A nanobody against ORF19

The binder, a nanobody, covers a helical surface of ORF19 from Nitrosopumilaceae spindle-shaped virus, where hydrophobic side chains lie among acidic and basic ones. Every statement about binding here rests on computed structures, and nothing has been measured.

Target sequence: MAKRGLDIMSLIVHLLNQISQYEVGNIDKLPTVKEYKKLFNSLDFDEIDNFLRGCESHISSVQKTEHLVESQKKDICHNVLVLYKMAKPIATKKMKSRLMGDLKQ

Starting nanobody: QVQLVESGGGLVQAGGSLRLSCAASGSTDSISFMGWYRQAPGKERELVAAISYSGTVIYYADSVKGRFTISRDNAKNTVYLQMNSLKPEDTAVYYCAALTRTSTPLYWGQGTQVTVSS

Modelled complex:
């Protein structure tokens, strides 16, 4: 899923599209929380850091989009924040693990 | 190759504040995250706070949560540690460190002394 050649913004867009397709009834099921966490754990630190940054940038972009009504902006940002909140603790653990491990050298 | 230079240490009364700076130079584009460690006399060096290159991933040791704030200015390649409500037990040499994407060992600064008097 998170291949080296896959740009992180493309991953964000893919995950949001899955949510959108579920909301309109085109797919029956979303990944579970456990499945999302498995995806995020498979990313290296720079990839998950870029994912979090990309989520923040996307929220900013949505807020500035004058073609969307406020309820649409709220729904999109909520979905981004759900993904963000799952990924951020994982990124923190990865960073801490490297910094604590390297200290013992 | 990365060089780190700390500044901002000094002597301060308990309850006071200091702001440490760590300026990075050299191959700074390769840095994944930076952090502050501290070492008091007779004690092991400990991780105090860390921040990712993007600034979105931040860690604090329990002993400093709510009192210290780490931040980053990528235009200046500088990381800051704002230390508020300082206690005598915060007395230590504070070291800046950086980890690059490709490097296993941390790059270290020279350290800056922080002394908190009661």
């Amino acid at each position: 899923m998170a291949k080296r050649g896959l740009d992180i913004m493309s991953l964000i867009v893919h995950l949001l599209n899955q949510i959108s397709q579920y909301e309109v009834g085109n797919i029956d099921k979303l990944p579970t929380v456990k499945e999302y966490k498995k995806l995020f754990n498979s990313l290296d630190f720079d990839e998950i850091d870029n994912f979090l940054r990309g989520c923040e940038s996307h929220i900013s972009s949505v807020q500035k989009t004058e073609h969307l009504v406020e309820s649409q902006k709220k729904d999109i940002c909520h979905n981004v924040l759900v993904l963000y909140k799952m990924a951020k603790p994982i990124a923190t653990k990865k960073m801490k693990s490297r910094l604590m491990g390297d200290l013992k050298q | 190759q990365v060089q780190l230079v700390e500044s901002g240490g000094g002597l301060v009364q308990a309850g006071g504040s200091l702001r440490l700076s760590c300026a990075a130079s050299g191959s700074t584009d390769s840095i994944s995250f930076m952090g502050w460690y501290r070492q008091a006399p007779g004690k092991e060096r400990e991780l105090v706070a860390a921040i990712s290159y993007s600034g979105t991933v931040i860690y604090y040791a329990d002993s400093v949560k709510g009192r210290f704030t780490i931040s980053r200015d990528n235009a200046k390649n500088t990381v800051y540690l704002q230390m508020n409500s300082l206690k005598p037990e915060d007395t230590a040499v504070y070291y800046c460190a950086a980890l690059t994407r490709t490097s296993t060992p941390l790059y270290w600064g020279q350290g800056t002394q922080v002394t908190v008097s009661s």

Residues are numbered sequentially along each chain, not by an antibody scheme. Every replacement is made in the binder, and each trial is compared with the running best, initially the starting nanobody.

1. What follows from L to K at position 106, in CDR3, where leucine rests against the target's D102? The replacement is predicted to strengthen binding and is carried forward. Lysine forms a salt bridge with D102 and a hydrogen bond to the backbone of the target's L99, while the binder's T100 gains a backbone hydrogen bond to the target's R98. A positive charge plausibly suits this acidic neighbor, at least in the present background.

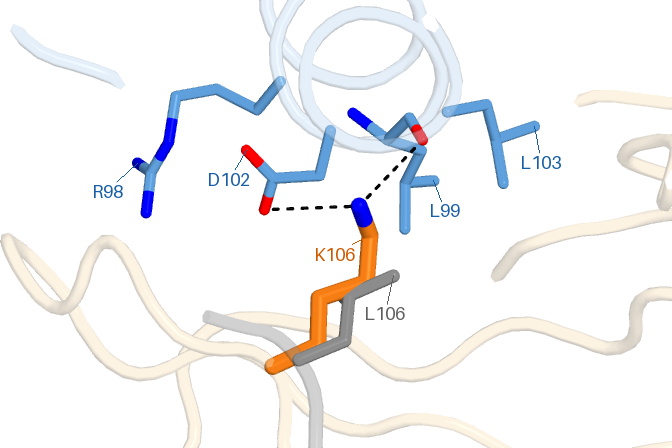
L to K at position 106 near the target's L99 and D102, with the old side chain gray, the new one orange and target residues blue. Dashes in these pictures mark polar contacts in a single prediction; some don't hold up in repeat predictions, and the text doesn't count them.

2. How does Y to S at position 53 fare, given that this CDR2 tyrosine only grazes the target's D49? Predicted binding is about the same, and tyrosine stays. Serine makes no lasting contact with the target, suggesting that the ring contributes little to the interface.

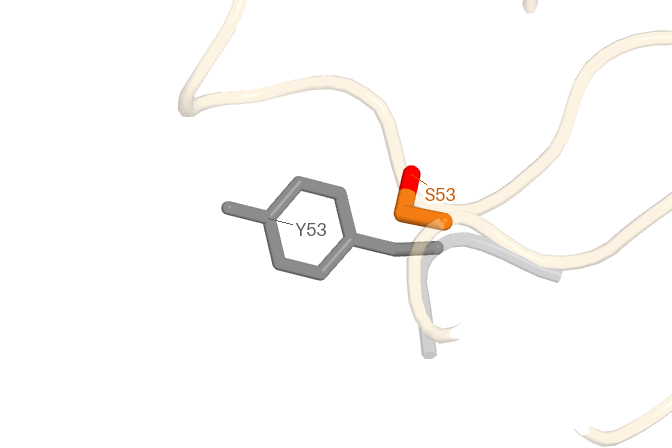
Y to S at position 53, with no target residue near enough to be drawn.

3. What about F to T at position 33, in CDR1, where the ring lies against the target's F45, M95, R98 and L99? This design underperforms in silico and is set aside. Threonine reaches only M95 and L99. Its polar, branched side chain may fit this largely hydrophobic spot poorly.

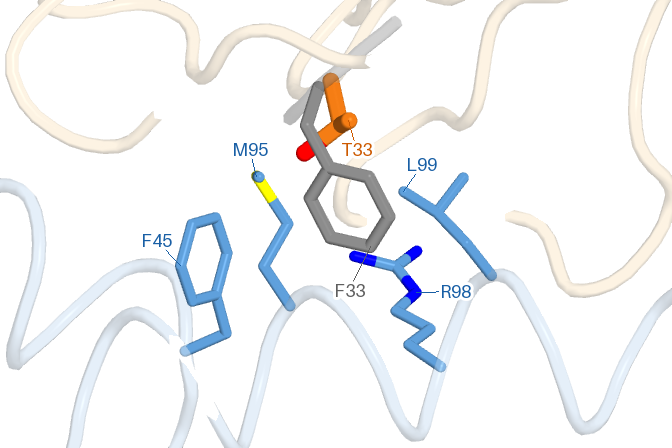
F to T at position 33, beside the target's F45, M95, R98 and L99.

4. What happens with S to T at position 54 together with Y to W at position 59, both in CDR2? The serine hydrogen-bonds to the target's D49 and touches R53, while the tyrosine lies on T92 and K96. The pair is expected to enhance affinity, and both join the running best. Threonine keeps the D49 bond and adds packing on D49 and backbone hydrogen bonds to D49 and R53. Tryptophan extends the tyrosine's reach to the target's M100. Each plausibly covers more surface while preserving the old chemistry, but neither can be credited alone.

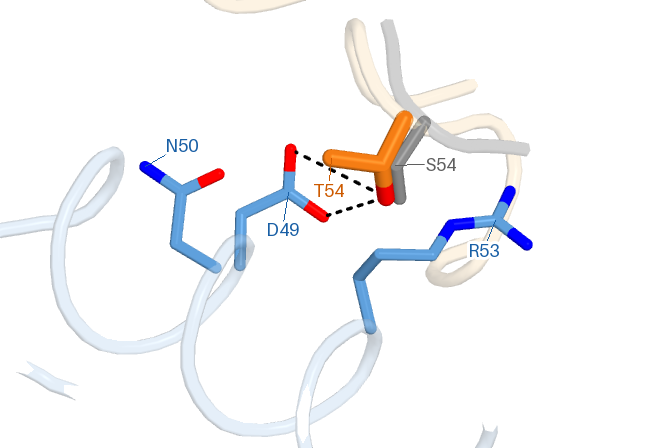
S to T at position 54, beside the target's D49, N50 and R53.

5. And F to A at position 33, where phenylalanine still touches the target's F45, M95, R98 and L99? Alanine is predicted to boost binding and is kept. It touches only M95, but the binder's T56 gains a hydrogen bond to the target's D49 and contact with R53, while leaving Y84. Perhaps a tiny nonpolar side chain lets CDR2 settle differently. The contacts do not fully explain why alanine helps where threonine, in an earlier background, does not.

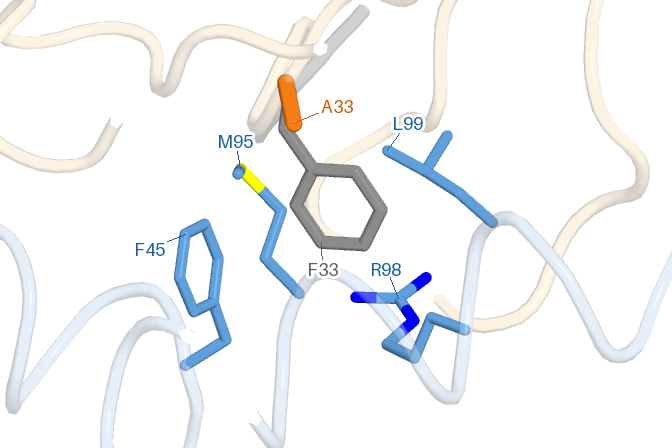
F to A at position 33, beside the target's F45, M95, R98 and L99.

6. What does V to I at position 57 do, where the CDR2 valine nestles among the target's F45, A91, T92 and M95? It is expected to reduce affinity, so valine remains. Isoleucine keeps those neighbors and also reaches D49 and L52. The extra carbon may crowd a space that valine already fills, so more contact need not mean a better fit.

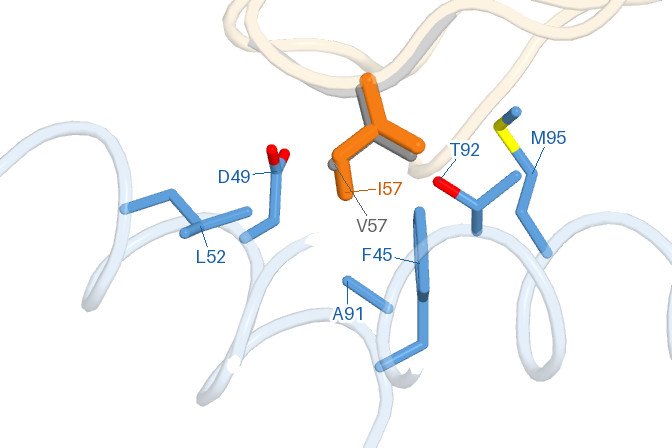
V to I at position 57, among the target's F45, D49, L52, A91, T92 and M95.

7. Suppose we make K to L at position 106, where lysine now touches the target's D102 and hydrogen-bonds to the backbone of its L99? Predicted binding hardly moves, and lysine stays. Leucine packs against D102 and bonds to it through its own backbone. That may compensate, and the advantage seen in trial 1 seems to depend on the surrounding design.

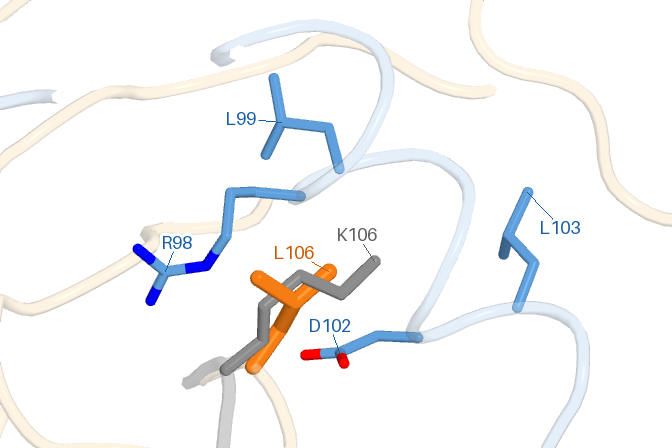
K to L at position 106, beside the target's R98, L99, D102 and L103.

8. How does Y to S at position 53 behave in the current background, with tyrosine still just brushing the target's D49? The two designs are again level in silico, and the running best stands. Serine also only brushes D49, so this side chain appears peripheral.

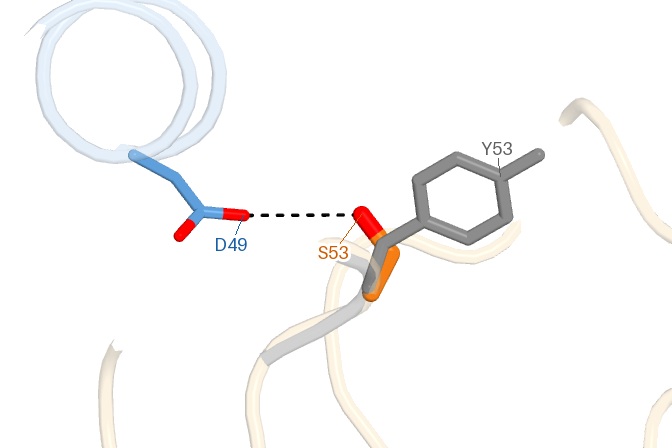
Y to S at position 53, near the target's D49.

9. What comes of R to S at position 101, in CDR3, where arginine leans on the target's D46? Expected affinity is essentially unchanged, and arginine is retained. Serine scarcely reaches D46. The arginine makes no steady salt bridge there despite the opposite charges, which may be why it is dispensable.

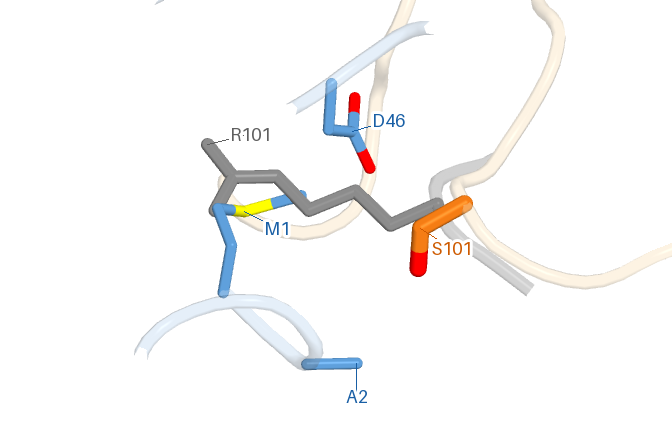
R to S at position 101, with the target's M1, A2 and D46.

10. What of A to S at position 50, in CDR2, along with L to I at position 99, in CDR3? The alanine touches the target's M95, and the leucine touches the target's R98 and L99. Predicted binding holds steady, and neither is adopted. Both new residues keep the same partners, probably because their sizes are so similar to the old ones.

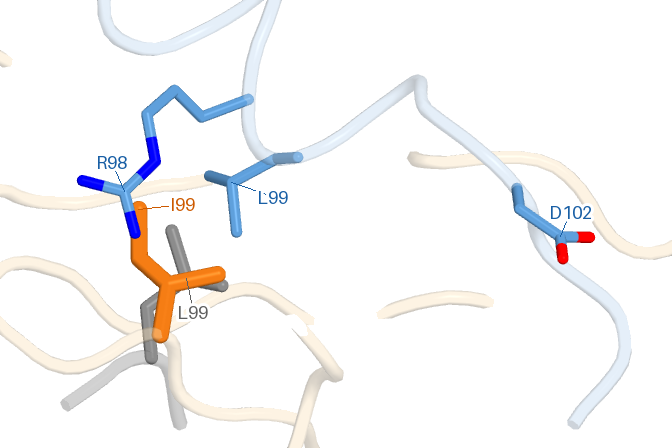
L to I at binder position 99, beside the target's R98, L99 and D102.

11. How does the design respond to S to Y at position 32, where the CDR1 serine hydrogen-bonds to the target's D46? The replacement is predicted to weaken binding and is dropped. Tyrosine lies against the target's F45, and the D46 bond is gone. Its hydroxyl probably sits too far out to do serine's job, and the aromatic contact does not make up the difference.

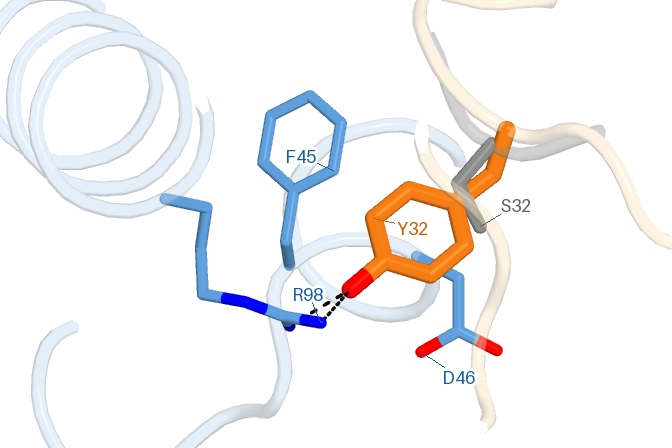
S to Y at position 32, beside the target's F45, D46 and R98.

12. What if S to K at position 32 comes with W to D at position 59? The serine bonds to the target's D46, and the tryptophan covers T92, K96 and M100. The pair underperforms in silico and is discarded. Lysine forms a salt bridge with D46, and aspartate forms one with K96, but contact with M100 disappears and the binder's K106 loses its bond to the target's backbone. Exposed salt bridges compete with water and may not repay the lost packing, though either replacement could be responsible.

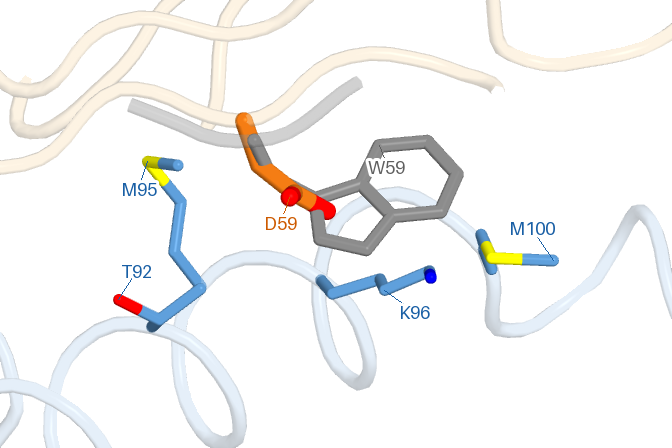
W to D at position 59, beside the target's T92, M95, K96 and M100.

13. Where does I to V at position 51 lead, when this CDR2 isoleucine only skims the target's M95? It leaves predicted binding much as it is, and isoleucine stays. Valine skims M95 too, so the missing carbon probably has little role in the interface.

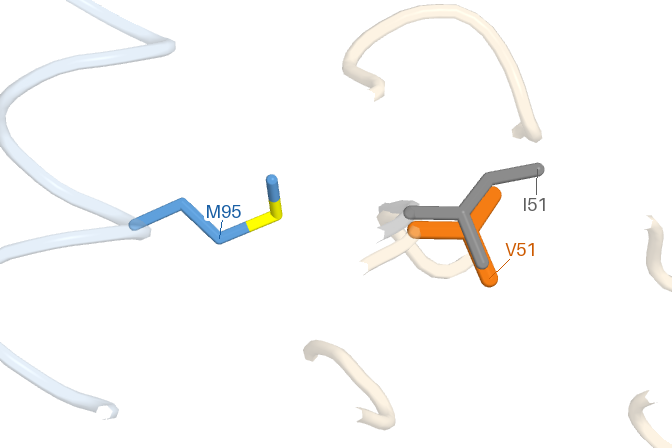
I to V at position 51, near the target's M95.

14. What is the effect of V to Y at position 57, with valine seated against the target's F45, A91, T92 and M95? Tyrosine is predicted to diminish binding and is not kept. It additionally reaches L52 and K88 and hydrogen-bonds to D49. However, the binder's S32 and S52 lose their bonds to the target's D46 and D49, respectively. As with isoleucine, excess bulk is the likely cause, here apparently displacing neighbors.

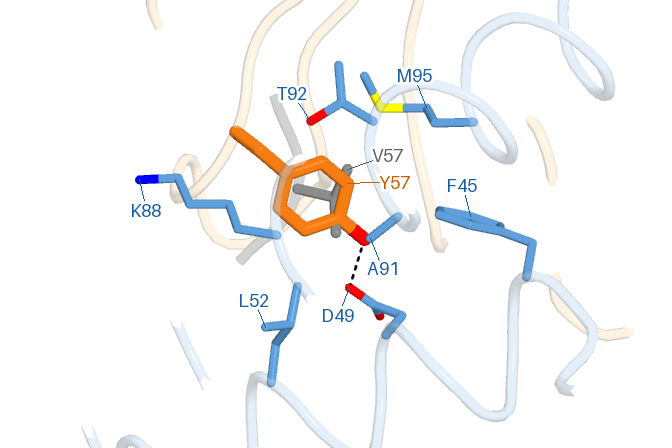
V to Y at position 57, among the target's F45, D49, L52, K88 and M95.

15. How do S to Q at position 52 and T to G at position 54 work together? Both old residues hydrogen-bond to the target's D49, with the serine also touching F45 and the threonine R53. The pair is expected to reduce affinity sharply and is rejected. Glutamine still bonds to D49 but leaves F45, and glycine merely grazes R53. The binder's T56 loses its bonds to the target's D49 and K88, while the binder's R101 pairs with D49 but nears the like-charged R53. The CDR2 hydrogen-bond network seems to unravel, though the two replacements cannot be separated.

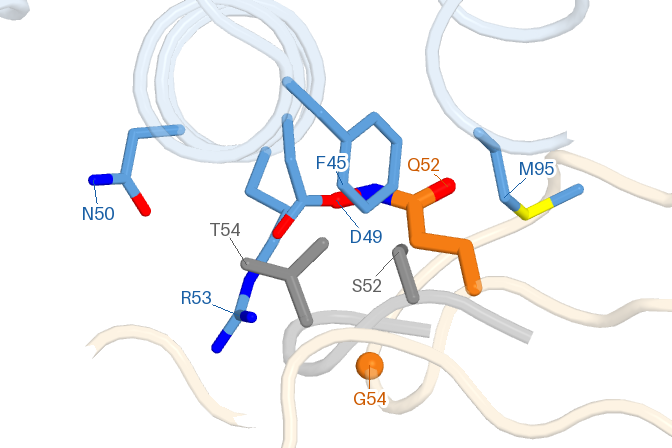
S to Q at position 52 and T to G at position 54, beside the target's F45, D49 and R53.

16. What does T to I at position 54 bring, where threonine bonds to the target's D49 through side chain and backbone and touches R53? It is predicted to weaken binding, so threonine remains. Isoleucine packs on D49, N50 and R53 but makes neither hydrogen bond. Both residues are branched, which points to the hydroxyl as what this polar patch favors.

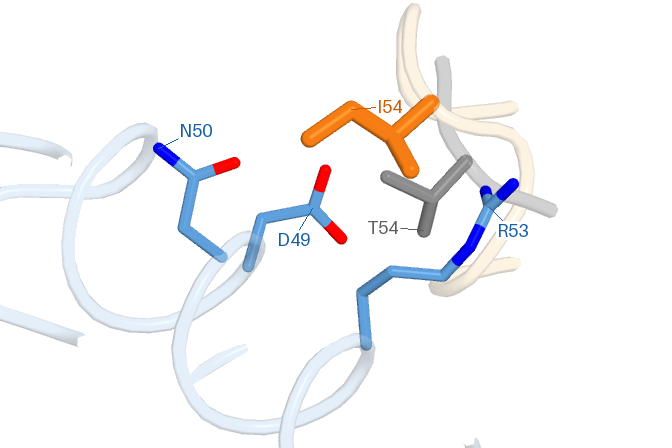
T to I at position 54, beside the target's D49, N50 and R53.

17. And K to R at position 106, where lysine touches the target's D102 and bonds to the backbone of its L99? Expected affinity is comparable, and lysine is retained. Arginine keeps the backbone bond and forms a salt bridge with D102. Since leucine also performs similarly, this position now appears tolerant.

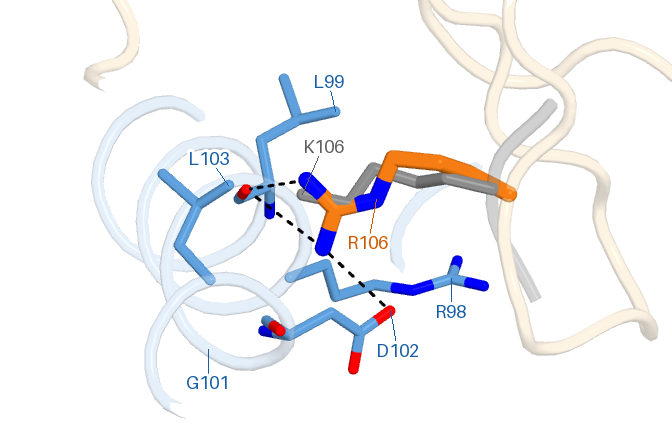
K to R at position 106, beside the target's L99, G101 and D102.

18. What results from I to L at position 58, in CDR2, with L to V at position 99? The isoleucine only brushes the target's T92 and M95, and the leucine rests on the target's R98 and L99. The design ties in silico, and neither replacement is carried forward. Both new residues keep the old partners, suggesting that exact aliphatic shape matters little here.

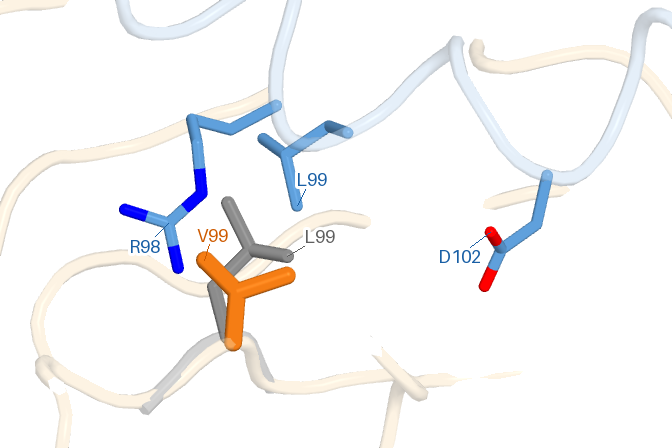
L to V at binder position 99, beside the target's R98, L99 and D102.

The overall best is the design from trial 5, which far outperforms the start in silico and has a confidently predicted interface. It carries F to A at position 33, S to T at position 54, Y to W at position 59 and L to K at position 106.

Final nanobody: QVQLVESGGGLVQAGGSLRLSCAASGSTDSISAMGWYRQAPGKERELVAAISYTGTVIWYADSVKGRFTISRDNAKNTVYLQMNSLKPEDTAVYYCAALTRTSTPKYWGQGTQVTVSS

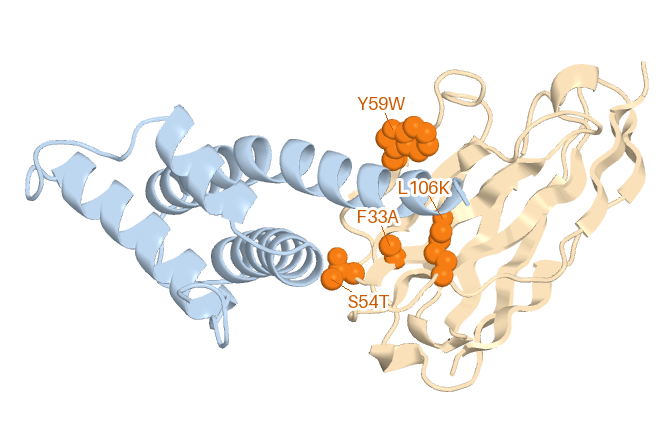
The final complex, with the target pale blue, the binder pale orange and side chains that differ from the start as orange spheres.

What, then, does this target want? The predictions favor small hydroxyl side chains facing its acids: binder S32 at D46, and binder S52, T54 and T56 around D49. At the target's F45 and M95 they favor compact nonpolar residues, valine at binder position 57 and alanine at 33. Tryptophan at binder position 59, tested only alongside another replacement, spans the target's T92, K96 and M100. The framework residues Y37, R45 and L47, never varied, cover the target's L99, M100 and L103. Lysine at binder position 106 suits the target's D102, although arginine and leucine do as well in the final background, and binder positions 50, 51, 53, 58, 99 and 101 tolerate the replacements tried.

The predictions argue against extra bulk at binder position 57, threonine at 33, and giving up the small hydroxyl residues at 32, 52 and 54. They also warn against counting on a new salt bridge or added contact when it costs existing hydrogen bonds or packing.